Side-chain swaps in a minibinder against an archaeal Mrr domain protein

The surface this binder covers is largely helical, with a hydrophobic patch, a cluster of acidic side chains and several arginines. It belongs to a type IV restriction endonuclease Mrr domain-containing protein from a Candidatus Bathyarchaeota archaeon. All structures here are computer models, and binding effects are predicted from them, not measured.

Target sequence: MRKPLKELAARYFRRLGYTVETDVELGDSVGKTHKLDMVVKKGGEVRPVWIKDWKRTIGVNIIIGVDTEAEELGLGPPVVIGTRFSDRARSYANRRGITLLTPLDLEELL

Starting binder, 89 residues: MVARFIRRFRRAIRRVGRLIRDVQRTGKRYSRRVYEELQRRLRYYLREFERIRRHMRLSRKELKELAELSREARELIKMLEVFIAELDQ

Here is the predicted structure of the unmutated complex.
Amino acid sequence: MRKPLKELAARYFRRLGYTVETDVELGDSVGKTHKLDMVVKKGGEVRPVWIKDWKRTIGVNIIIGVDTEAEELGLGPPVVIGTRFSDRARSYANRRGITLLTPLDLEELL
Amino acid sequence: MVARFIRRFRRAIRRVGRLIRDVQRTGKRYSRRVYEELQRRLRYYLREFERIRRHMRLSRKELKELAELSREARELIKMLEVFIAELDQ
């Protein structure tokens, strides 16, 4: 019944003019392989997207983790999609230019 | 010797990790200077790893271990930034 969050996110970014790649594997400078839910590209900008499809509030430690992984990959500021974010997570993301989106955010841009 | 460097780096990470856990569990606050000193200490090891990687041949095991330590150190530095930002509120 529920559309996978990944499909909803892909539609959202495509409507904004992004090229969307899903289930992407990328190597970093030390040869470690990273798996990403999605990568979105527009105007030379490449942003990694993580989808946290769970009911619990997403804390700052999760945001720090994806921020660090994006750095290792040399990619633009990450996007994290999830149901709820803690105040600390939102504050950190705002300072770092990290985009936090909820399913409602994805649907509002029809 | 890379082994000694790895042991020192790991020790620094464990010490900073313990402080962060204490702050999170007890709400204890330290001065901005304390947090910044811990960041400088971790950044020292990150710079030294960069230098070692450029000038020495590292085994696959050594490179993997140092890369993991570097990721941990960067995450600790970011958590310390969270604590510093909260002091400004």

The binder engages mainly through its third helix. Its Arg71, Arg74 and Lys78 face the acidic cluster, Met79 covers target Val60 and Ile64, and Glu86 pairs with target Arg88. Each design adds swaps to the best sequence so far, called the reference, and only an improvement is carried forward.

Design 1 puts proline in place of Arg29 and alanine in place of Met79, which makes predicted binding weaker. Binder Arg29 lies in a loop with no lasting target contact, whereas Met79 rests on target Val60 and Ile64. The variant has no reliable pose. Lost hydrophobic cover is a plausible cause, though the proline may contribute.

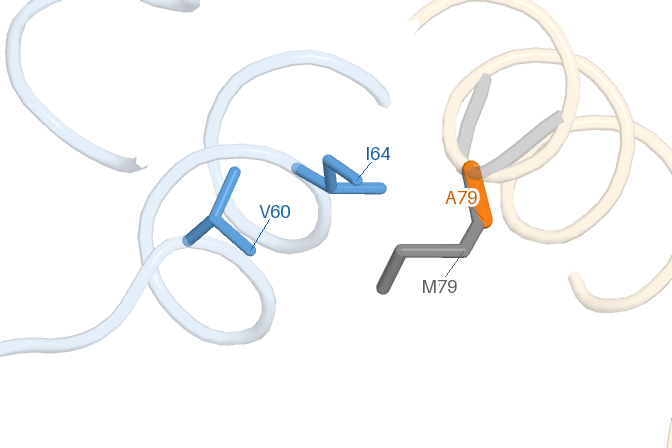
Alanine in place of Met79, overlaid on the reference pose by target Val60 and Ile64, with the old side chain gray, the new one orange and target residues blue. Each close-up shows one of several predicted models, with close polar atoms joined by dashes; the text goes by what most predictions agree on, which may be fewer bonds.

Once design 2 puts proline in place of Ser31 and alanine in place of Ser70, the modelled interaction is greatly strengthened. Neither position holds a target contact before or after. Binder Lys78 trades its salt bridge to target Asp67 for packing, and Arg74 loses its bridge to target Glu71, which hardly explains the gain. Perhaps proline stiffens its loop while alanine steadies the third helix. Both swaps enter the reference.

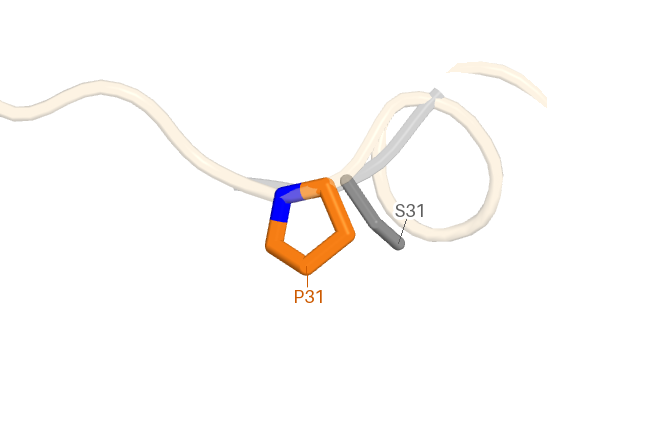
Proline in place of Ser31, with no target residue near enough to draw.

Incorporating methionine in place of Arg53 and leucine in place of Arg71, in design 3, is expected to reduce affinity sharply. Binder Arg53, on the second helix, leans on target Val30. Binder Arg71 forms salt bridges with target Glu69 and Glu72 and a hydrogen bond to the Gly65 backbone. Neither replacement can make such polar bonds, but with no dependable pose, the cause remains open.

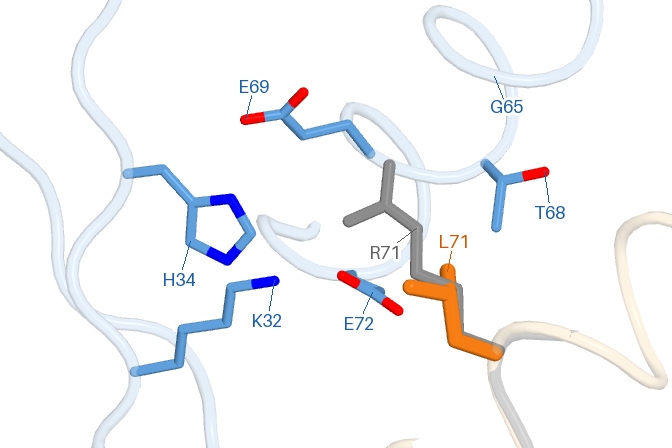
Leucine in place of Arg71, overlaid on the reference pose near target Lys32, Gly65, Glu69 and Glu72.

Design 4 has arginine in place of Lys78 and glycine in place of Ala85, and computed binding is weaker. The lysine lies against target Ile64, Asp67 and Tyr92 while bonding to Thr68 and Glu71. Arginine adds a salt bridge to target Asp67, but leaves Tyr92 and approaches the like-charged Arg96. Glycine gives up alanine's contact with target Arg95 and may loosen the helix. Either swap could be responsible.

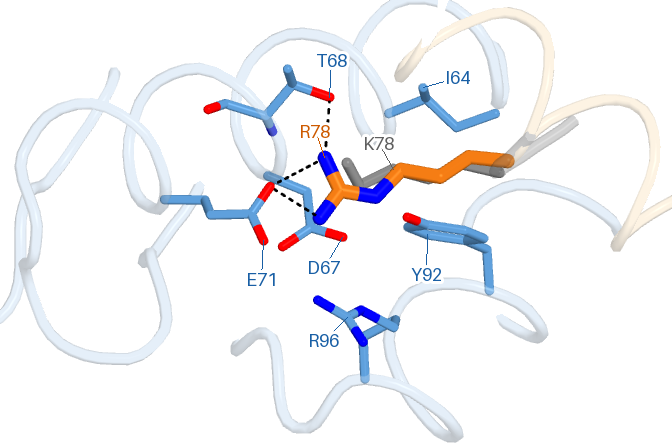
Arginine in place of Lys78, among target Ile64, Asp67, Thr68, Glu71, Tyr92 and Arg96.

For design 5, with lysine in place of Arg74 and glutamine in place of Val82, the predicted outcome against the reference is a large loss. Binder Arg74 pairs with target Glu72, and Val82 sits against target Arg88 and Tyr92. No trustworthy pose emerges, so a shorter reach at 74 and poorer hydrophobic packing at 82 are only possibilities.

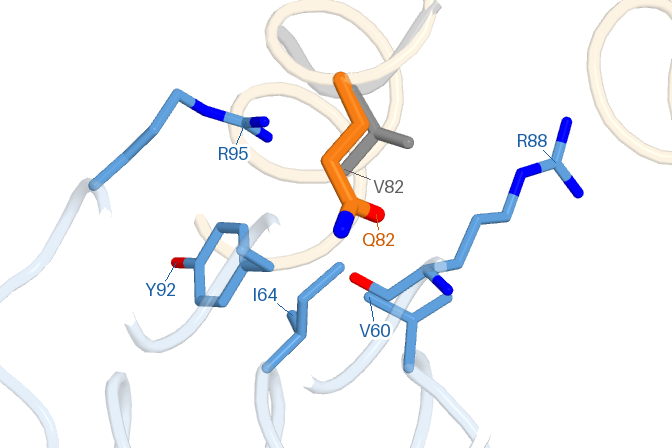
Glutamine in place of Val82, overlaid on the reference pose near target Arg88, Tyr92 and Arg95.

Were the binder to take on phenylalanine in place of Arg74 and proline in place of Glu75, as in design 6, the predicted result would be a severe loss of binding. Phenylalanine forfeits the salt bridge to target Glu72 and only grazes Thr68. Proline keeps glutamate's contact with target Thr68, loses Ile64 and probably distorts the helix. Binder Arg71 and Ala85 also lose their links to target Glu69 and Arg95, respectively.

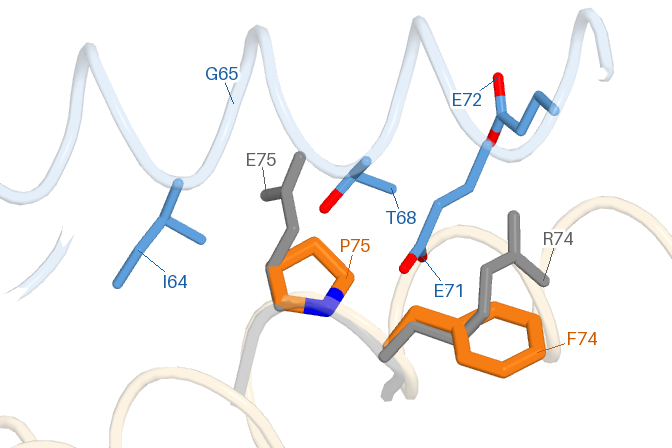
Phenylalanine in place of Arg74 and proline in place of Glu75, by target Ile64, Thr68 and Glu72.

In design 7, serine in place of Gln24 and lysine in place of Arg71 make little difference to predicted binding. The binder, however, sits differently. Its Gln24, on the first helix, only brushes target Asn61, while the serine makes hydrogen bonds with target Lys52, Ile62 and Val66. Binder Lys71 finds no regular partner. Similar outcomes can thus hide different poses, and the reference stays.

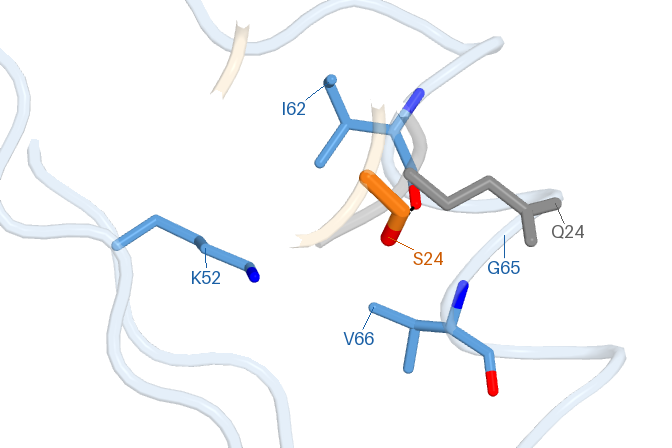
Serine in place of Gln24, with the old binder overlaid on the new pose by target Lys52, Ile62, Gly65 and Val66.

Once design 8 puts aspartate in place of Glu86, the modelled interaction is badly undermined. The glutamate forms a salt bridge with target Arg88. Aspartate keeps the charge but is one carbon shorter, and the variant cannot be placed reliably, suggesting that reach matters here.

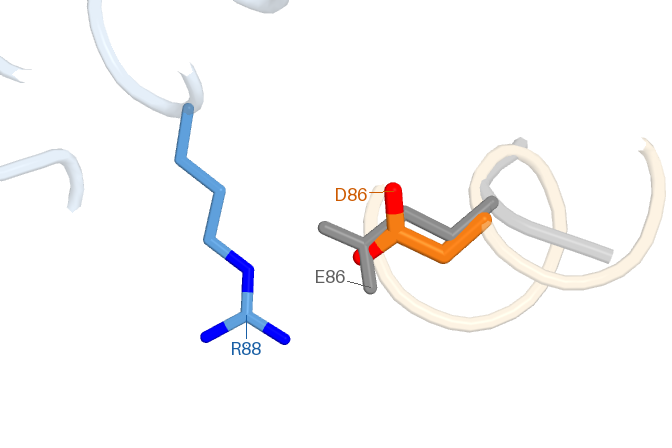
Aspartate in place of Glu86, overlaid on the reference pose beside target Arg88.

Incorporating tryptophan in place of Phe83, in design 9, is predicted to reduce affinity greatly. The phenylalanine skims target Arg88, whereas tryptophan settles against target Asn61, and binder Ala85 loses its hold on target Arg95. The larger ring may push the helix out of position.

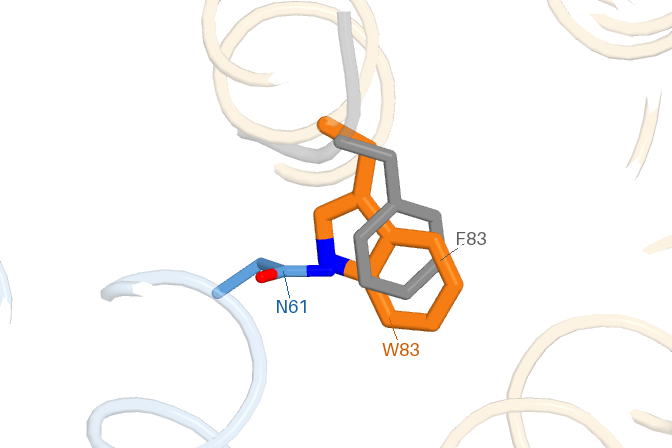
Tryptophan in place of Phe83, with the old binder overlaid on the new pose by target Asn61.

With histidine in place of Arg53 and glutamine in place of Arg71, computed binding in design 10 is much weaker. The arginines contact target Val30 and the acidic cluster, and polar replacements yield no more convincing a pose than the hydrophobic ones in design 3. Since design 7 gives up Arg71 at little cost, albeit in another pose, losing binder Arg53 is a reasonable but unproven explanation.

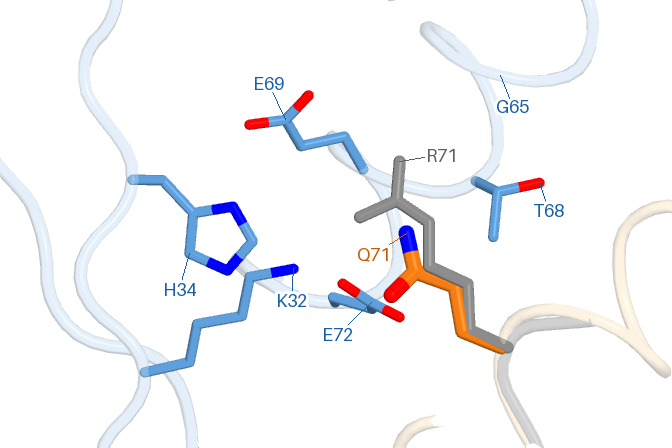
Glutamine in place of Arg71, overlaid on the reference pose near target Lys32, Gly65, Glu69 and Glu72.

For tyrosine in place of Ala85, design 11, the predicted outcome relative to the reference is a gain. Both side chains meet target Arg95 from near the end of the third helix. An aromatic ring probably offers the arginine a broader surface than a methyl group can. Tyr85 joins the reference.

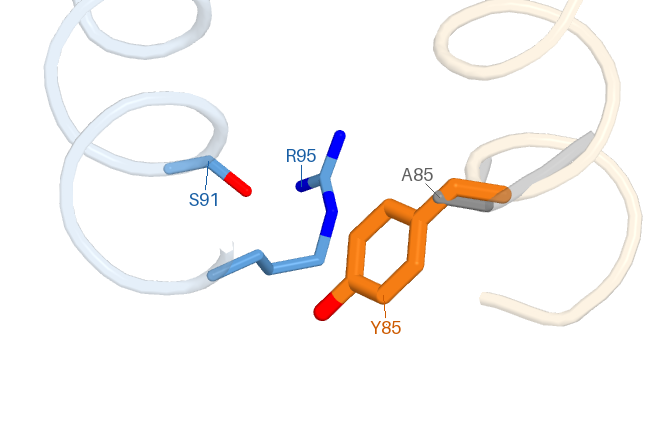
Tyrosine in place of Ala85, beside target Ser91 and Arg95.

Were the binder to adopt serine in place of Arg74, as in design 12, the expected result would be a loss of binding. The salt bridge to target Glu72 disappears, and serine scarcely reaches target Thr68. A new hydrogen bond from binder Arg53 to the backbone of target Ser29 apparently cannot compensate.

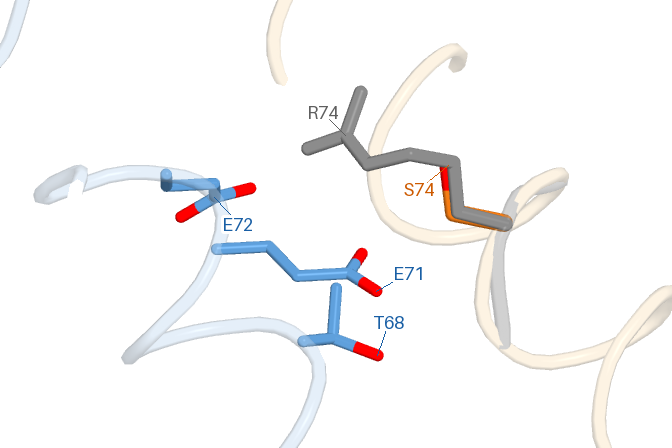
Serine in place of Arg74, near target Thr68, Glu71 and Glu72.

In design 13, leucine in place of Arg41 and proline in place of Tyr85 make predicted binding far weaker. Binder position 41, on the second helix, has no persistent target contact either way. Proline abandons target Arg95, and binder Lys78 stops packing against target Asp67. Losing the ring and disturbing the helix could explain this, though the leucine is not tested alone.

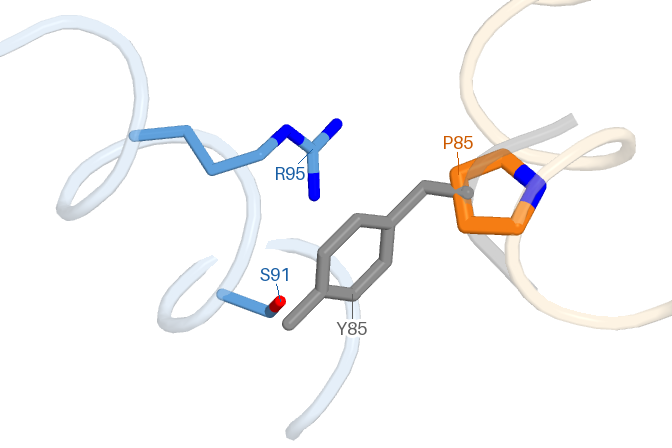
Proline in place of Tyr85, near target Ser91 and Arg95.

Once design 14 puts histidine in place of Arg71 and glycine in place of Tyr85, the modelled interaction is undermined. In the current reference, Arg71 lies against target Glu72, close to the positive Lys32. Histidine touches target Thr68 and hydrogen bonds to Glu72, which looks harmless. Glycine loses target Arg95, making it the likelier cause.

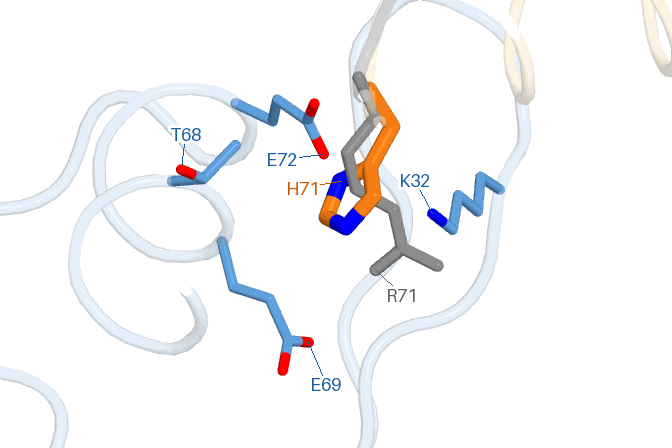
Histidine in place of Arg71, among target Lys32, Thr68, Glu69 and Glu72.

Incorporating arginine in place of Lys78 alone, in design 15, is expected to reduce affinity. Arginine keeps the bonds to target Thr68 and Glu71, adding a salt bridge to Asp67 and a hydrogen bond to Tyr92. Yet, as in design 4, it no longer packs against target Tyr92 and brings its charge near Arg96. Repulsion and a poorer fit may outweigh the extra bonds.

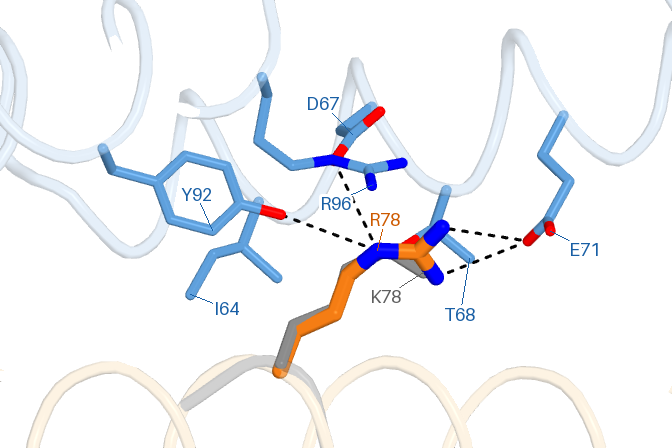
Arginine in place of Lys78, with target Asp67, Thr68, Glu71, Tyr92 and Arg96.

After design 16 puts phenylalanine in place of Lys78, predicted binding is far weaker. No credible pose is found. A ring might suit target Ile64 and Tyr92, but it cannot reproduce lysine's bonds to target Thr68 and Glu71, so the site seems to need a slim chain with a charged tip.

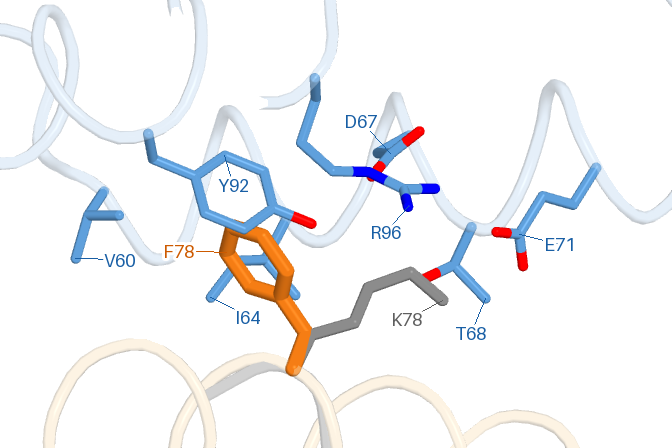
Phenylalanine in place of Lys78, overlaid on the reference pose among target Ile64, Thr68, Glu71 and Tyr92.

For design 17, with threonine in place of Arg71 and lysine in place of Glu75, the computed outcome against the reference is a gain. Threonine stays against target Glu72, adds a hydrogen bond to it and removes a positive charge near target Lys32. Lysine retains the packing against target Ile64 and Thr68 and may better complement the acidic cluster. Binder Arg53 also gains a hydrogen bond to the backbone of target Ser29. Both swaps are kept, and neither can be credited alone.

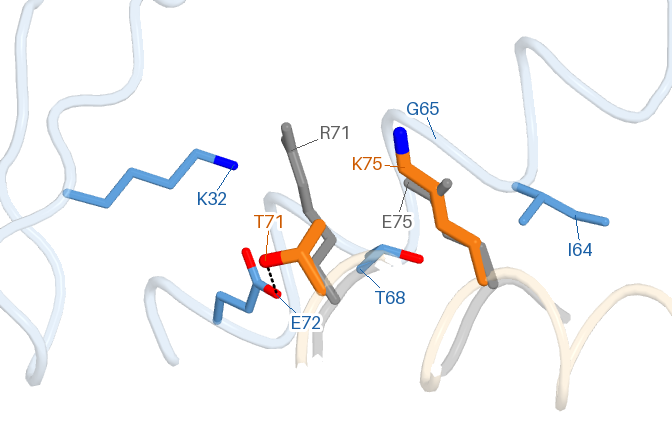
Threonine in place of Arg71 and lysine in place of Glu75, by target Lys32, Ile64, Thr68 and Glu72.

Design 17 is the best overall, carrying Pro31, Ala70, Thr71, Lys75 and Tyr85. Its interface is modelled with confidence, and it is predicted to bind far better than the starting binder.

Final sequence: MVARFIRRFRRAIRRVGRLIRDVQRTGKRYPRRVYEELQRRLRYYLREFERIRRHMRLSRKELKELAELATEARKLIKMLEVFIYELDQ

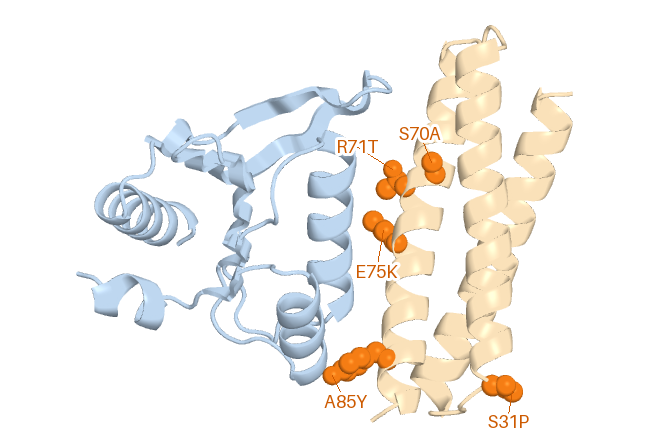
The final complex, with the target pale blue, the binder pale orange and side chains that differ from the start as orange spheres.

For this target, the predictions favor an intact third helix, with binder Arg74 pairing with target Glu72, Lys78 with target Glu71, and a full-length Glu86 with target Arg88. They favor hydrophobic Met79 and Val82 over target Val60, Ile64 and Tyr92, and aromatic Tyr85 against target Arg95. From the second helix, Arg53 reaches target Ser29 and Val30. On the binder, a small polar Thr71 with a positive Lys75 is favored as a pair, as is Pro31 with Ala70, although those two make no lasting target contact.

The predictions argue against glycine or proline along the binder's contact helix, shorter side chains at 74 or 86, arginine or phenylalanine at 78, and tryptophan at 83. In these models, keeping a charge or adding a bond is not enough unless the side chain's length and shape also suit the site.